# Substitutions in an antibody Fv against a helix-turn-helix domain containing protein

Target, a helix-turn-helix domain containing protein: MTKPKRPPTNAEFNAAVLDRVIAQAMPADQKGDEFTPADLVARGMTDGSARRFCTQEWKRGALSRRVGMSRLTRRRTWIYKVREGK

Starting Fv, with heavy and light chains each numbered sequentially: VH: QVQLQESGPGLVKPSETLSLTCTVSGGYMVLADYSWIRQPPGKGLEWIGYIRPTGGASYNPSLKSRVTISVDTAKNQFSLNLNSVTAADTAVYYCARQDVSFLPPRGEATLISVWGQGTPVTVSS VL: DIVMTQSPLSLPVTPGEPASMSCRSSQSLLHSNGNNYLDWYLQKPGQSPQLLIYLASNRASGVSDRFSGSGSGTNFTLKISRVEAEDVGVYYCMQNLQTPYTFGPGTKVDIK

Backbone model:
């Protein structure tokens, strides 16, 4: 039988618990098939047009949205996705 | 769900302008780039260029002096004009949608994920 | 322009067996973001090309897990774990690191 791995120190254990709590509290990162108004602006839309597009098409039910971490701003924001079959 | 359909004349006389239209059904044009790709008979694929509906066009330098790609988002269409054609421009012409995958932190991956069925164009007197 | 080459140009295959083909680029396709901008397309006889693999190793939606892509920099490989009759056609690699996007000459896969 191999020797058991050493148990973590109290500091290592506490750090691991904290990391897990932080991960659970943070919204998921933006995925590649998702977008924000900032992504559309980077692709050439004006800020007003990008925001209007996302809001209007979400209200129409053609886009879904969730709270997540923007790839560009690294801040929590609404992240949009085209609904399947739309 | 996104579908593309090429349309235009199949026969063009030398020195004239080849004009093709691609009609896009489904999806949002502002979320993608739209491209033309051609394939001469029995040969490989040549990228002609693309247009970003919100930003403008990019062309293969080999064709740049003769080619224009344009978009009409109200009609869900984009088009190809190729001036001063010769027999070397005989090919099947494909329109395609280049989907975007947004890569952290700032990159984009381009996926030519949807192709039209292709339209043959012959340049002949 | 980035020149793409492929080998072999003709690849006879036996159903049920693995197949492998390669693609080389005249410049590195590795971007500073860590991705290799190399795609693979299959053009079946009489059809439009269809995307198989993007960013060297990611399968497109609906593509069988029999296909896998690998490689980095200037040397890339597409593998089919078990060839089926429906896999016949011409396989093109393409770089989209920079415009103009350029395709390889194709590997024609036929049943022996």
């Amino acid at each position: 039988m191999t020797k058991p791995k050493r148990p973590p120190t109290n500091a290592e254990f506490n750090a691991a618990v904290l990391d897990r709590v932080i991960a659970q509290a943070m919204p998921a990162d933006q995925k590649g098939d998702e977008f924000t108004p900032a992504d559309l602006v980077a692709r050439g839309m004006t800020d007003g047009s990008a925001r209007r597009f996302c809001t209007q098409e979400w209200k129409r039910g053609a886009l879904s949205r969730r709270v997540g971490m923007s790839r560009l701003t690294r801040r929590r924001t609404w992240i949009y996705k085209v609904r399947e079959g739309k | 769900q996104v579908q593309l359909q090429e349309s235009g004349p199949g026969l063009v006389k030398p020195s004239e302008t080849l004009s093709l239209t691609c009609t896009v059904s489904g999806g949002y044009m502002v979320l993608a780039d739209y491209s033309w790709i051609r394939q001469p008979p029995g040969k490989g694929l040549e990228w002609i260029g693309y247009i970003r509906p919100t930003g403008g066009a990019s062309y293969n330098p080999s064709l740049k002096s003769r080619v224009t790609i344009s978009v009409d988002t109200a009609k869900n269409q984009f088009s190809l004009n190729l001036n001063s054609v010769t027999a070397a421009d005989t090919a099947v012409y494909y329109c395609a949608r280049q989907d975007v995958s947004f890569l952290p932190p700032r990159g984009e991956a381009t996926l030519i994920s949807v192709w039209g069925q292709g339209t043959p164009v012959t340049v002949s007197s | 322009d980035i020149v793409m080459t492929q080998s072999p140009l003709s690849l006879p295959v036996t159903p049920g067996e693995p197949a492998s083909m390669s693609c080389r680029s005249s410049q590195s396709l590795l971007h500073s973001n860590g991705n290799n901008y190399l795609d693979w397309y299959l053009q079946k006889p009489g059809q439009s090309p269809q995307l198989l693999i993007y960013l060297a190793s990611n399968r497109a939606s609906g593509v069988s897990d029999r296909f896998s892509g690998s490689g980095s920099g200037t040397n890339f490989t597409l593998k089919i774990s078990r060839v089926e009759a429906e896999d016949v056609g011409v396989y093109y690699c393409m770089q989209n690191l920079q415009t103009p996007y350029t395709f390889g000459p194709g590997t024609k896969v036929d049943i022996k």

Every structure and binding outcome here is a computed prediction, not a measurement.

## Heavy G27R/G107E

Heavy G27 in CDR-H1 grazes target K86, and the backbone of heavy G107 in CDR-H3 hydrogen-bonds to target R71. The mutant is predicted to bind less strongly.

Heavy R27 forms a salt bridge with target E57 but sits near the like-charged target R60. Heavy 103 and 107 lose their bonds to target R71, and heavy E108 its salt bridge to target R43, which may outweigh the new pairing.

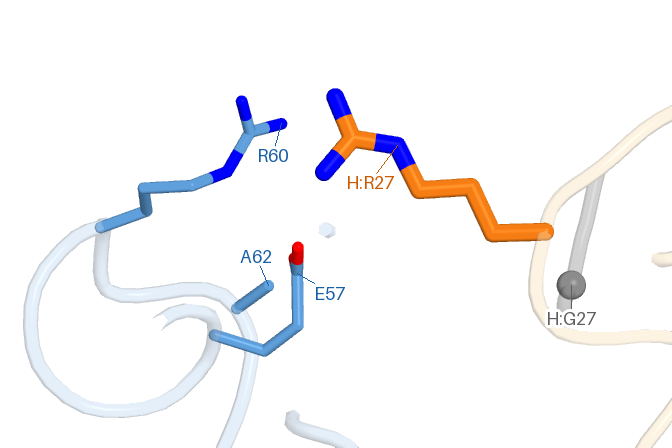
Heavy G27R, old side chain gray and new orange, with target E57, R60 and A62 in blue. Dashes in these pictures mark polar contacts in a single prediction; a bond that most other predictions lack is treated as absent in the text.

## Heavy Y28N/G107L

Heavy Y28 in CDR-H1 lies against target F53, E57 and V82 and hydrogen-bonds to E57, while heavy G107 bonds to target R71. With these substitutions present, the hold is expected to loosen greatly.

No reliable complex emerges, so contacts cannot explain the loss.

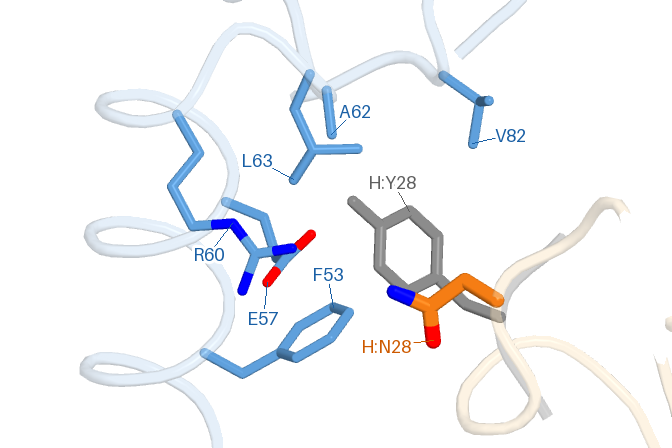
Heavy Y28N with target F53, E57, R60 and V82.

## Heavy V30I/T54Y/S101I

Heavy V30 in CDR-H1 touches target M45 and F53. Heavy T54 in CDR-H2 meets target G44 and M45 and bonds to the R43 backbone, and heavy S101 in CDR-H3 rests on target G32. The modelled mutant holds the target more firmly and becomes the template.

Heavy I30 adds target L40 and a backbone bond to R43, which heavy A32 and V100 also engage. Heavy Y54 keeps only target G44, and heavy I101 stays on target G32. Fuller hydrophobic packing may help, though no substitution is isolated.

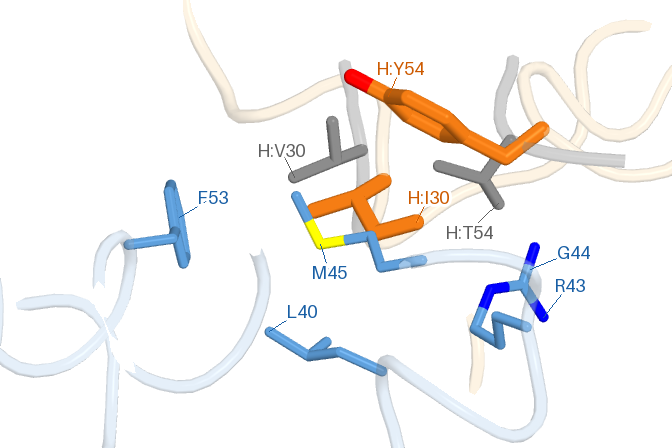
Heavy V30I/T54Y with target L40, R43, G44, M45 and F53.

## Heavy R52Y/I101A/P104N

Heavy R52 in CDR-H2 lies against target R43 despite their like charges. In CDR-H3, heavy I101 touches target G32 and heavy P104 grazes target R71. The prediction is a large loss in affinity.

The binder's placement is too uncertain to show why.

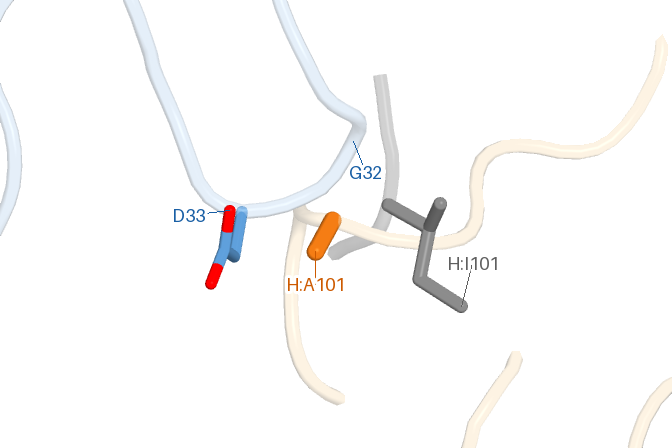
Heavy I101A, laid onto the template's pose, with target G32 and D33.

## Heavy Y28W/F102N

Heavy Y28 covers target F53 and V82 and hydrogen-bonds to E57 and R60. Heavy F102 in CDR-H3 sits among target F35, D39, R43 and R71, with a backbone bond to G32. This mutant is predicted to bind far less strongly.

Heavy W28 reaches target A62 and L63 but drops both hydrogen bonds. Heavy N102 adds bonds to target E34 and R71 but leaves F35, D39 and R43. New polar bonds seem a poor trade for the phenyl ring, although either substitution could be costly.

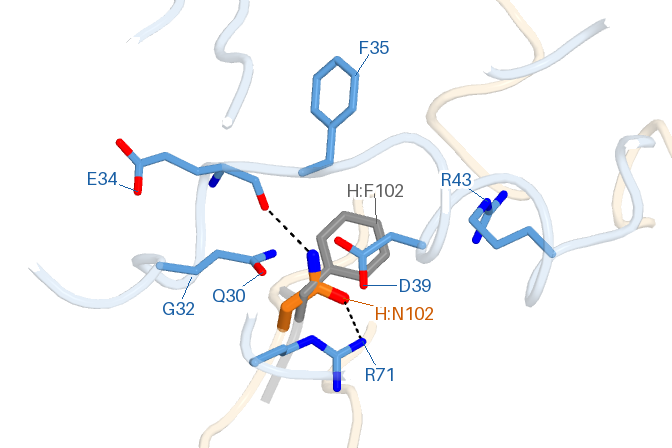
Heavy F102N with target G32, E34, F35, D39, R43 and R71.

## Heavy D33E/P105W

Heavy D33 in CDR-H1 forms a salt bridge with target R43, and heavy P105 in CDR-H3 skims target R71 and L72. With this pair present, the hold is expected to loosen sharply.

Heavy E33 keeps the bridge, heavy W105 meets target R74, and heavy E108 gains a bridge to target R71. However, heavy R52 and E108 stop packing against target R43, so the larger side chains may disturb the fit around it.

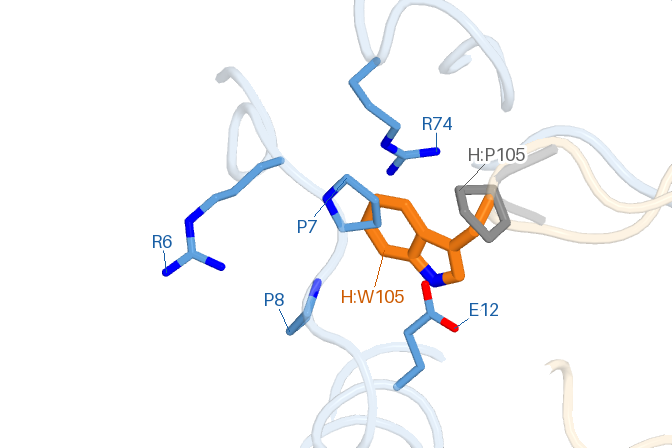
Heavy P105W, with the template laid onto the new pose, beside target R6, P7, P8, E12 and R74.

## Heavy I30V/Y54D/I101L

Heavy I30 contacts target L40, M45, F53 and R43, heavy Y54 covers target G44, and heavy I101 meets target G32. The modelled mutant holds the target less firmly.

Heavy V30 loses target L40 and R43, heavy D54 makes only glancing contact, and heavy L101 retains target G32. Thinner packing is a plausible cause.

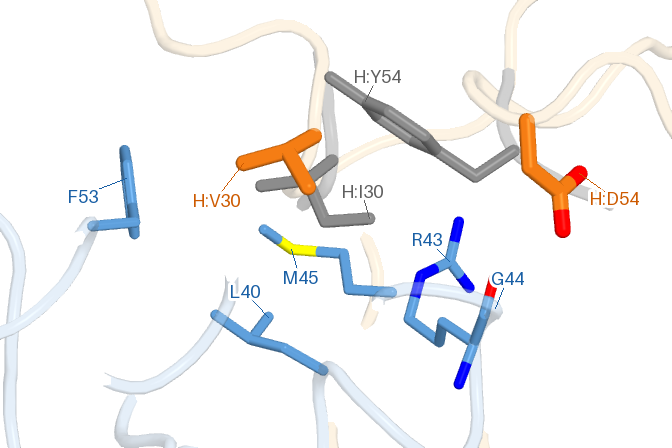
Heavy I30V/Y54D with target L40, R43, G44, M45 and F53.

## Heavy D99P/G107S

Heavy D99 in CDR-H3 has no lasting target contact, and heavy G107 bonds through its backbone to target R71. The computed result is a gain in affinity, and this mutant becomes the template.

Heavy P99 stays off the target, heavy S107 keeps the bond, and heavy E108 loses packing against target R43. These contacts do not explain the gain; proline might help set the loop's shape.

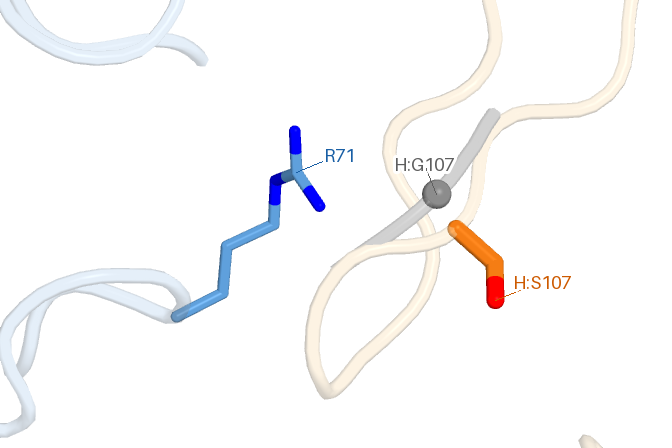
Heavy G107S with target R71.

## Heavy Y28F/F102S

Heavy Y28 hydrogen-bonds to target E57 and R60, and heavy F102 nestles among target F35, D39, R43 and R71. The mutant is predicted to bind much less strongly.

Heavy F28 still packs but, lacking a hydroxyl, loses both bonds. Heavy S102 bonds to target G32 and R71 without the ring's packing, and heavy L103 and S107 release target R71. The ring at heavy 102 may support the neighbouring loop.

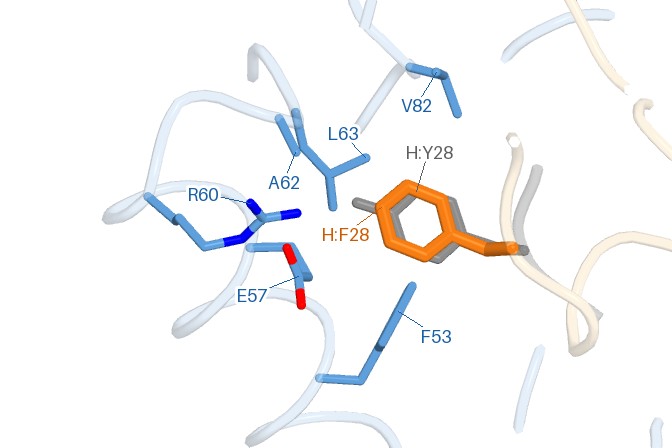
Heavy Y28F with target F53, E57, R60, A62 and V82.

## Heavy G55D/S107I/E108S

Heavy G55 in CDR-H2 grazes target R43, heavy S107 bonds to target R71, and heavy E108 forms a salt bridge with target R43. With all three substitutions, the hold is expected to loosen.

Heavy D55 remains marginal, heavy I107 and S108 disengage, and heavy F102 and L103 lose target R71. Weaker engagement of both arginines probably accounts for the decline.

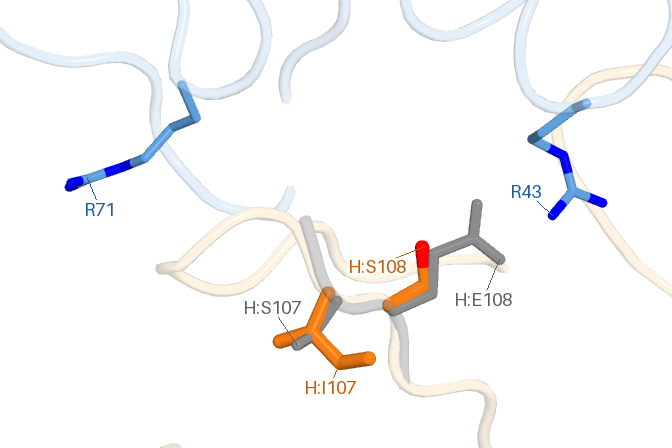
Heavy S107I/E108S with target R43 and R71.

## Heavy R52E/Y54E/F102Q

Heavy R52 lies along target R43, heavy Y54 covers target G44 and M45, and heavy F102 sits among target F35, D39, R43 and R71, with a backbone bond to G32. The modelled mutant holds the target far less firmly.

The binder settles into no trustworthy position, so its new contacts are unknown. Trading two aromatic rings for polar side chains may remove needed packing.

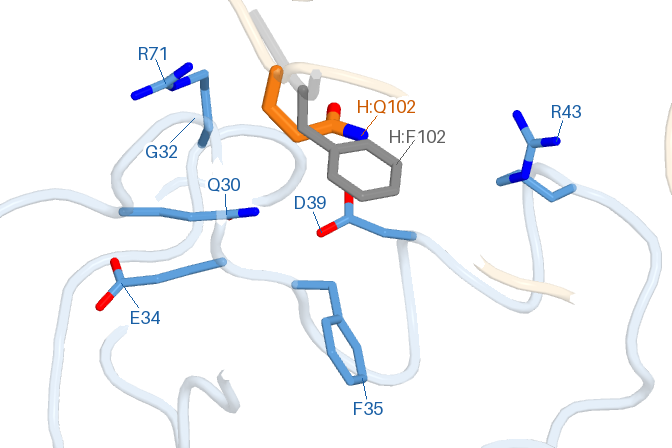
Heavy F102Q with target G32, F35, D39, R43 and R71.

## Heavy I30S/L103I

Heavy I30 fits against target L40, M45 and F53, and the heavy L103 backbone bonds to target R71. The computed result is a loss in affinity.

Heavy I103 preserves its bond, but heavy S30 only brushes the hydrophobic patch. Serine is probably too small and polar here, and added CDR-H3 contacts with target R43 and R71 do not compensate.

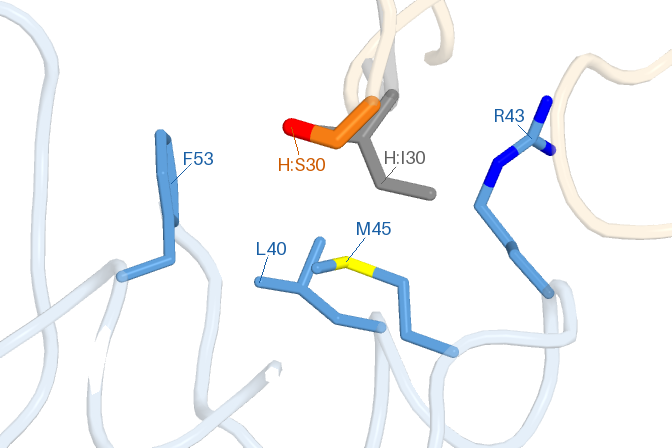
Heavy I30S with target L40, R43, M45 and F53.

## Heavy P105D/I112M

Heavy P105 skims target R71 and L72, while heavy I112, also in CDR-H3, has no lasting contact. The mutant is predicted to bind more strongly and becomes the template.

Neither new side chain steadily touches the target. Heavy Y28 gains target L63 and heavy R106 a backbone bond to target R71, while heavy A32 loses its bond to target R43. The benefit appears indirect, and its source is unclear.

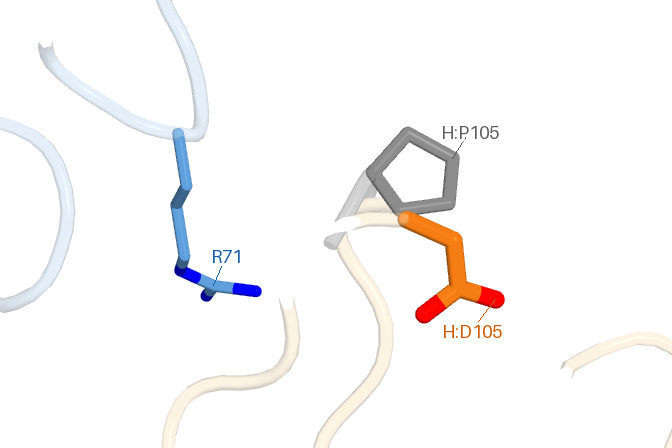
Heavy P105D with target R71.

## Heavy Y28F/I30L/Y54S

Heavy Y28 bonds to target E57 and R60, heavy I30 touches target L40, M45 and F53, and heavy Y54 covers target G44 and M45. With these substitutions present, the hold is expected to loosen.

Heavy F28 loses both bonds, heavy L30 misses target L40, and heavy S54 trades target M45 for a bond to the R43 backbone. Each may contribute. The loss is milder than with heavy Y28F/F102S, suggesting that F102S adds substantially to that mutant's loss.

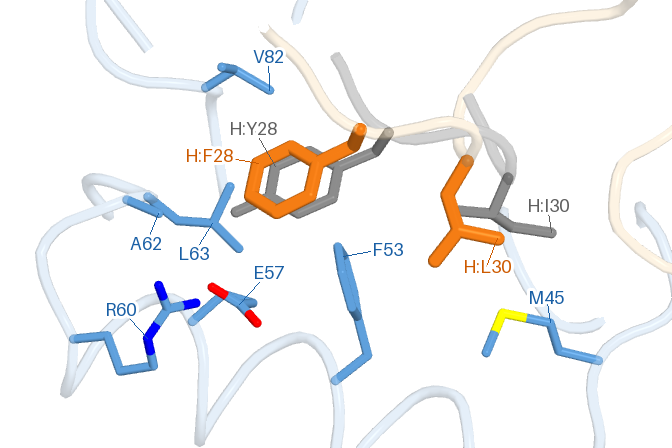
Heavy Y28F/I30L with target M45, F53, E57 and R60.

## Heavy I30V/Y54F

Heavy I30 rests on target L40, M45 and F53, and heavy Y54 on target G44 and M45. The modelled mutant holds the target about as firmly, and the template stays.

Both replacements keep these contacts. Valine can apparently serve at heavy 30, and the hydroxyl at heavy 54 seems dispensable. This points toward Y54D or I101L in the earlier heavy I30V/Y54D/I101L loss.

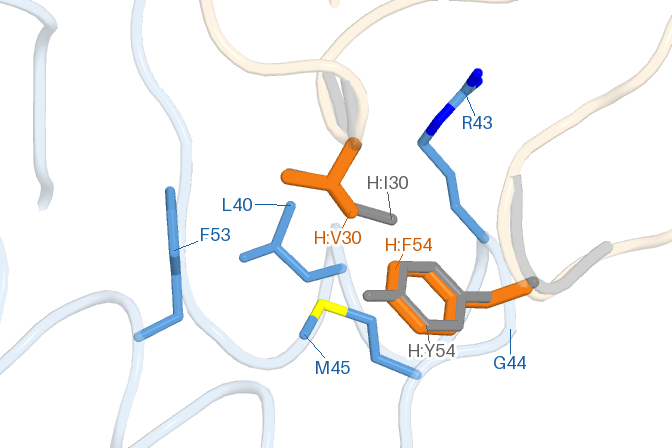
Heavy I30V/Y54F with target L40, G44, M45 and F53.

## Heavy D33E/R52W/V100Y

All three original residues meet target R43, heavy D33 through a salt bridge and heavy R52 and V100 through packing. The prediction is a large loss in affinity.

No dependable pose results. Three larger side chains could crowd this arginine, but that is conjecture.

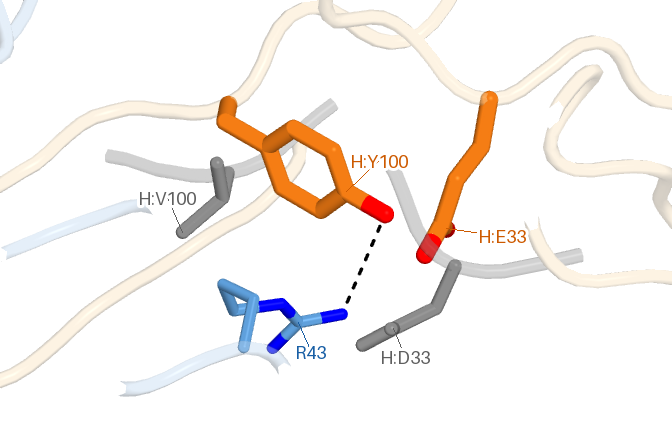
Heavy D33E/V100Y with target R43.

## Heavy Y28R/R52T

Heavy Y28 spans target F53, E57, R60, L63 and V82, and heavy R52 lies along target R43. The mutant is predicted to bind far less strongly.

Heavy R28 keeps target F53 and forms a salt bridge with E57 but loses the rest, while heavy T52 disengages. One new charge pair apparently cannot replace the lost packing.

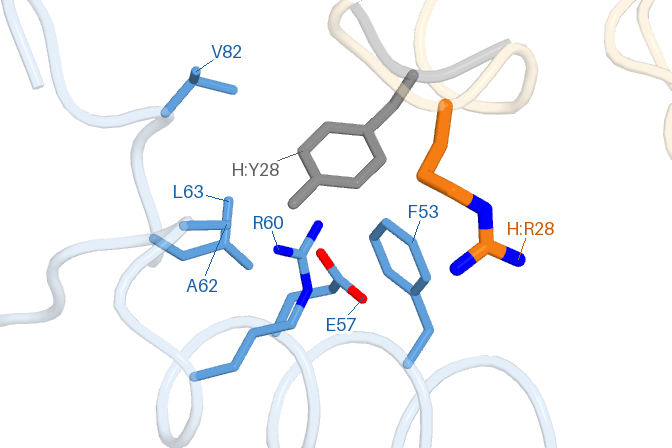
Heavy Y28R with target F53, E57, R60, L63 and V82.

## Heavy Y28N/F102Y

Heavy Y28 covers the surface around target F53 and E57, and heavy F102 sits among target F35, D39, R43 and R71. With both substitutions, the hold is expected to loosen greatly.

The complex is too uncertain to interpret. Heavy Y28N also appears in an earlier large loss, so F102Y cannot be judged separately.

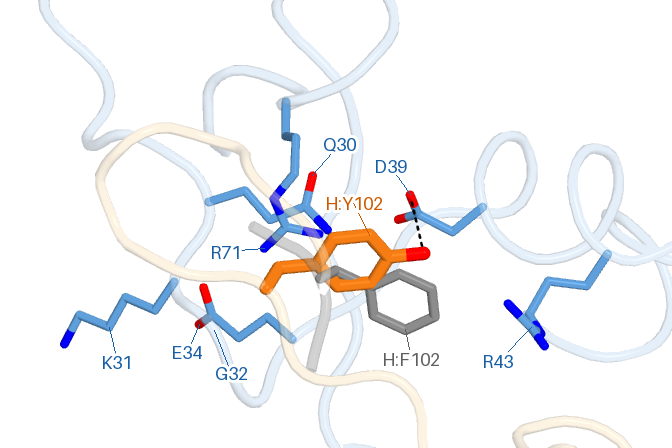
Heavy F102Y with target G32, D39, R43 and R71.

## The resulting design

The overall best carries heavy V30I/T54Y/D99P/S101I/P105D/G107S/I112M with an unchanged light chain. It is predicted to bind far more strongly than the start, through a confidently modelled interface.

Final Fv: VH: QVQLQESGPGLVKPSETLSLTCTVSGGYMILADYSWIRQPPGKGLEWIGYIRPYGGASYNPSLKSRVTISVDTAKNQFSLNLNSVTAADTAVYYCARQPVIFLPDRSEATLMSVWGQGTPVTVSS VL: DIVMTQSPLSLPVTPGEPASMSCRSSQSLLHSNGNNYLDWYLQKPGQSPQLLIYLASNRASGVSDRFSGSGSGTNFTLKISRVEAEDVGVYYCMQNLQTPYTFGPGTKVDIK

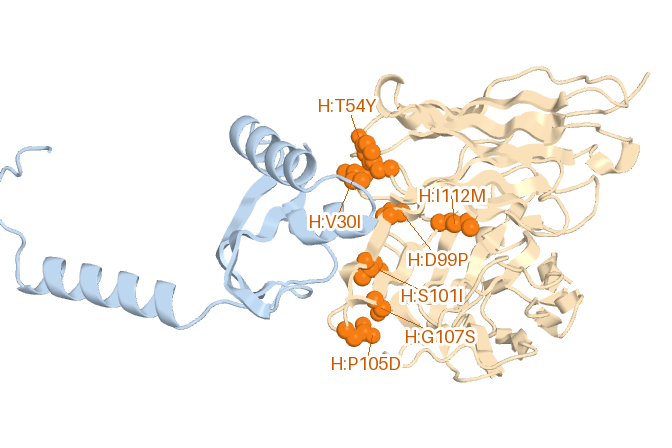
The whole final complex, target pale blue and binder pale orange, with side chains that differ from the start as orange spheres.

## What this target wants from a binder

The predictions favor two aromatic anchors. Tyrosine at heavy 28 covers target F53, L63 and V82 while hydrogen-bonding to E57 and R60, and phenylalanine at heavy 102 packs among target F35, D39, R43 and R71. They also favor isoleucine or valine at heavy 30 for target L40, M45 and F53, and tyrosine or phenylalanine at heavy 54 over target G44 and M45.

Around target R43, the preferred arrangement combines salt bridges from heavy D33 and E108 with packing from heavy R52 and V100. Target R71 is held by the backbone of heavy 103, 106 and 107, with a small glycine or serine favored at 107. Heavy P99, D105 and M112 accompany predicted gains without steady contact.

Because substitutions always come in groups, these preferences are inferences. The predictions argue against replacing either anchor or heavy R52, lengthening heavy D33, putting serine at heavy 30 or an acid at heavy 54, and adding bulk at heavy 107.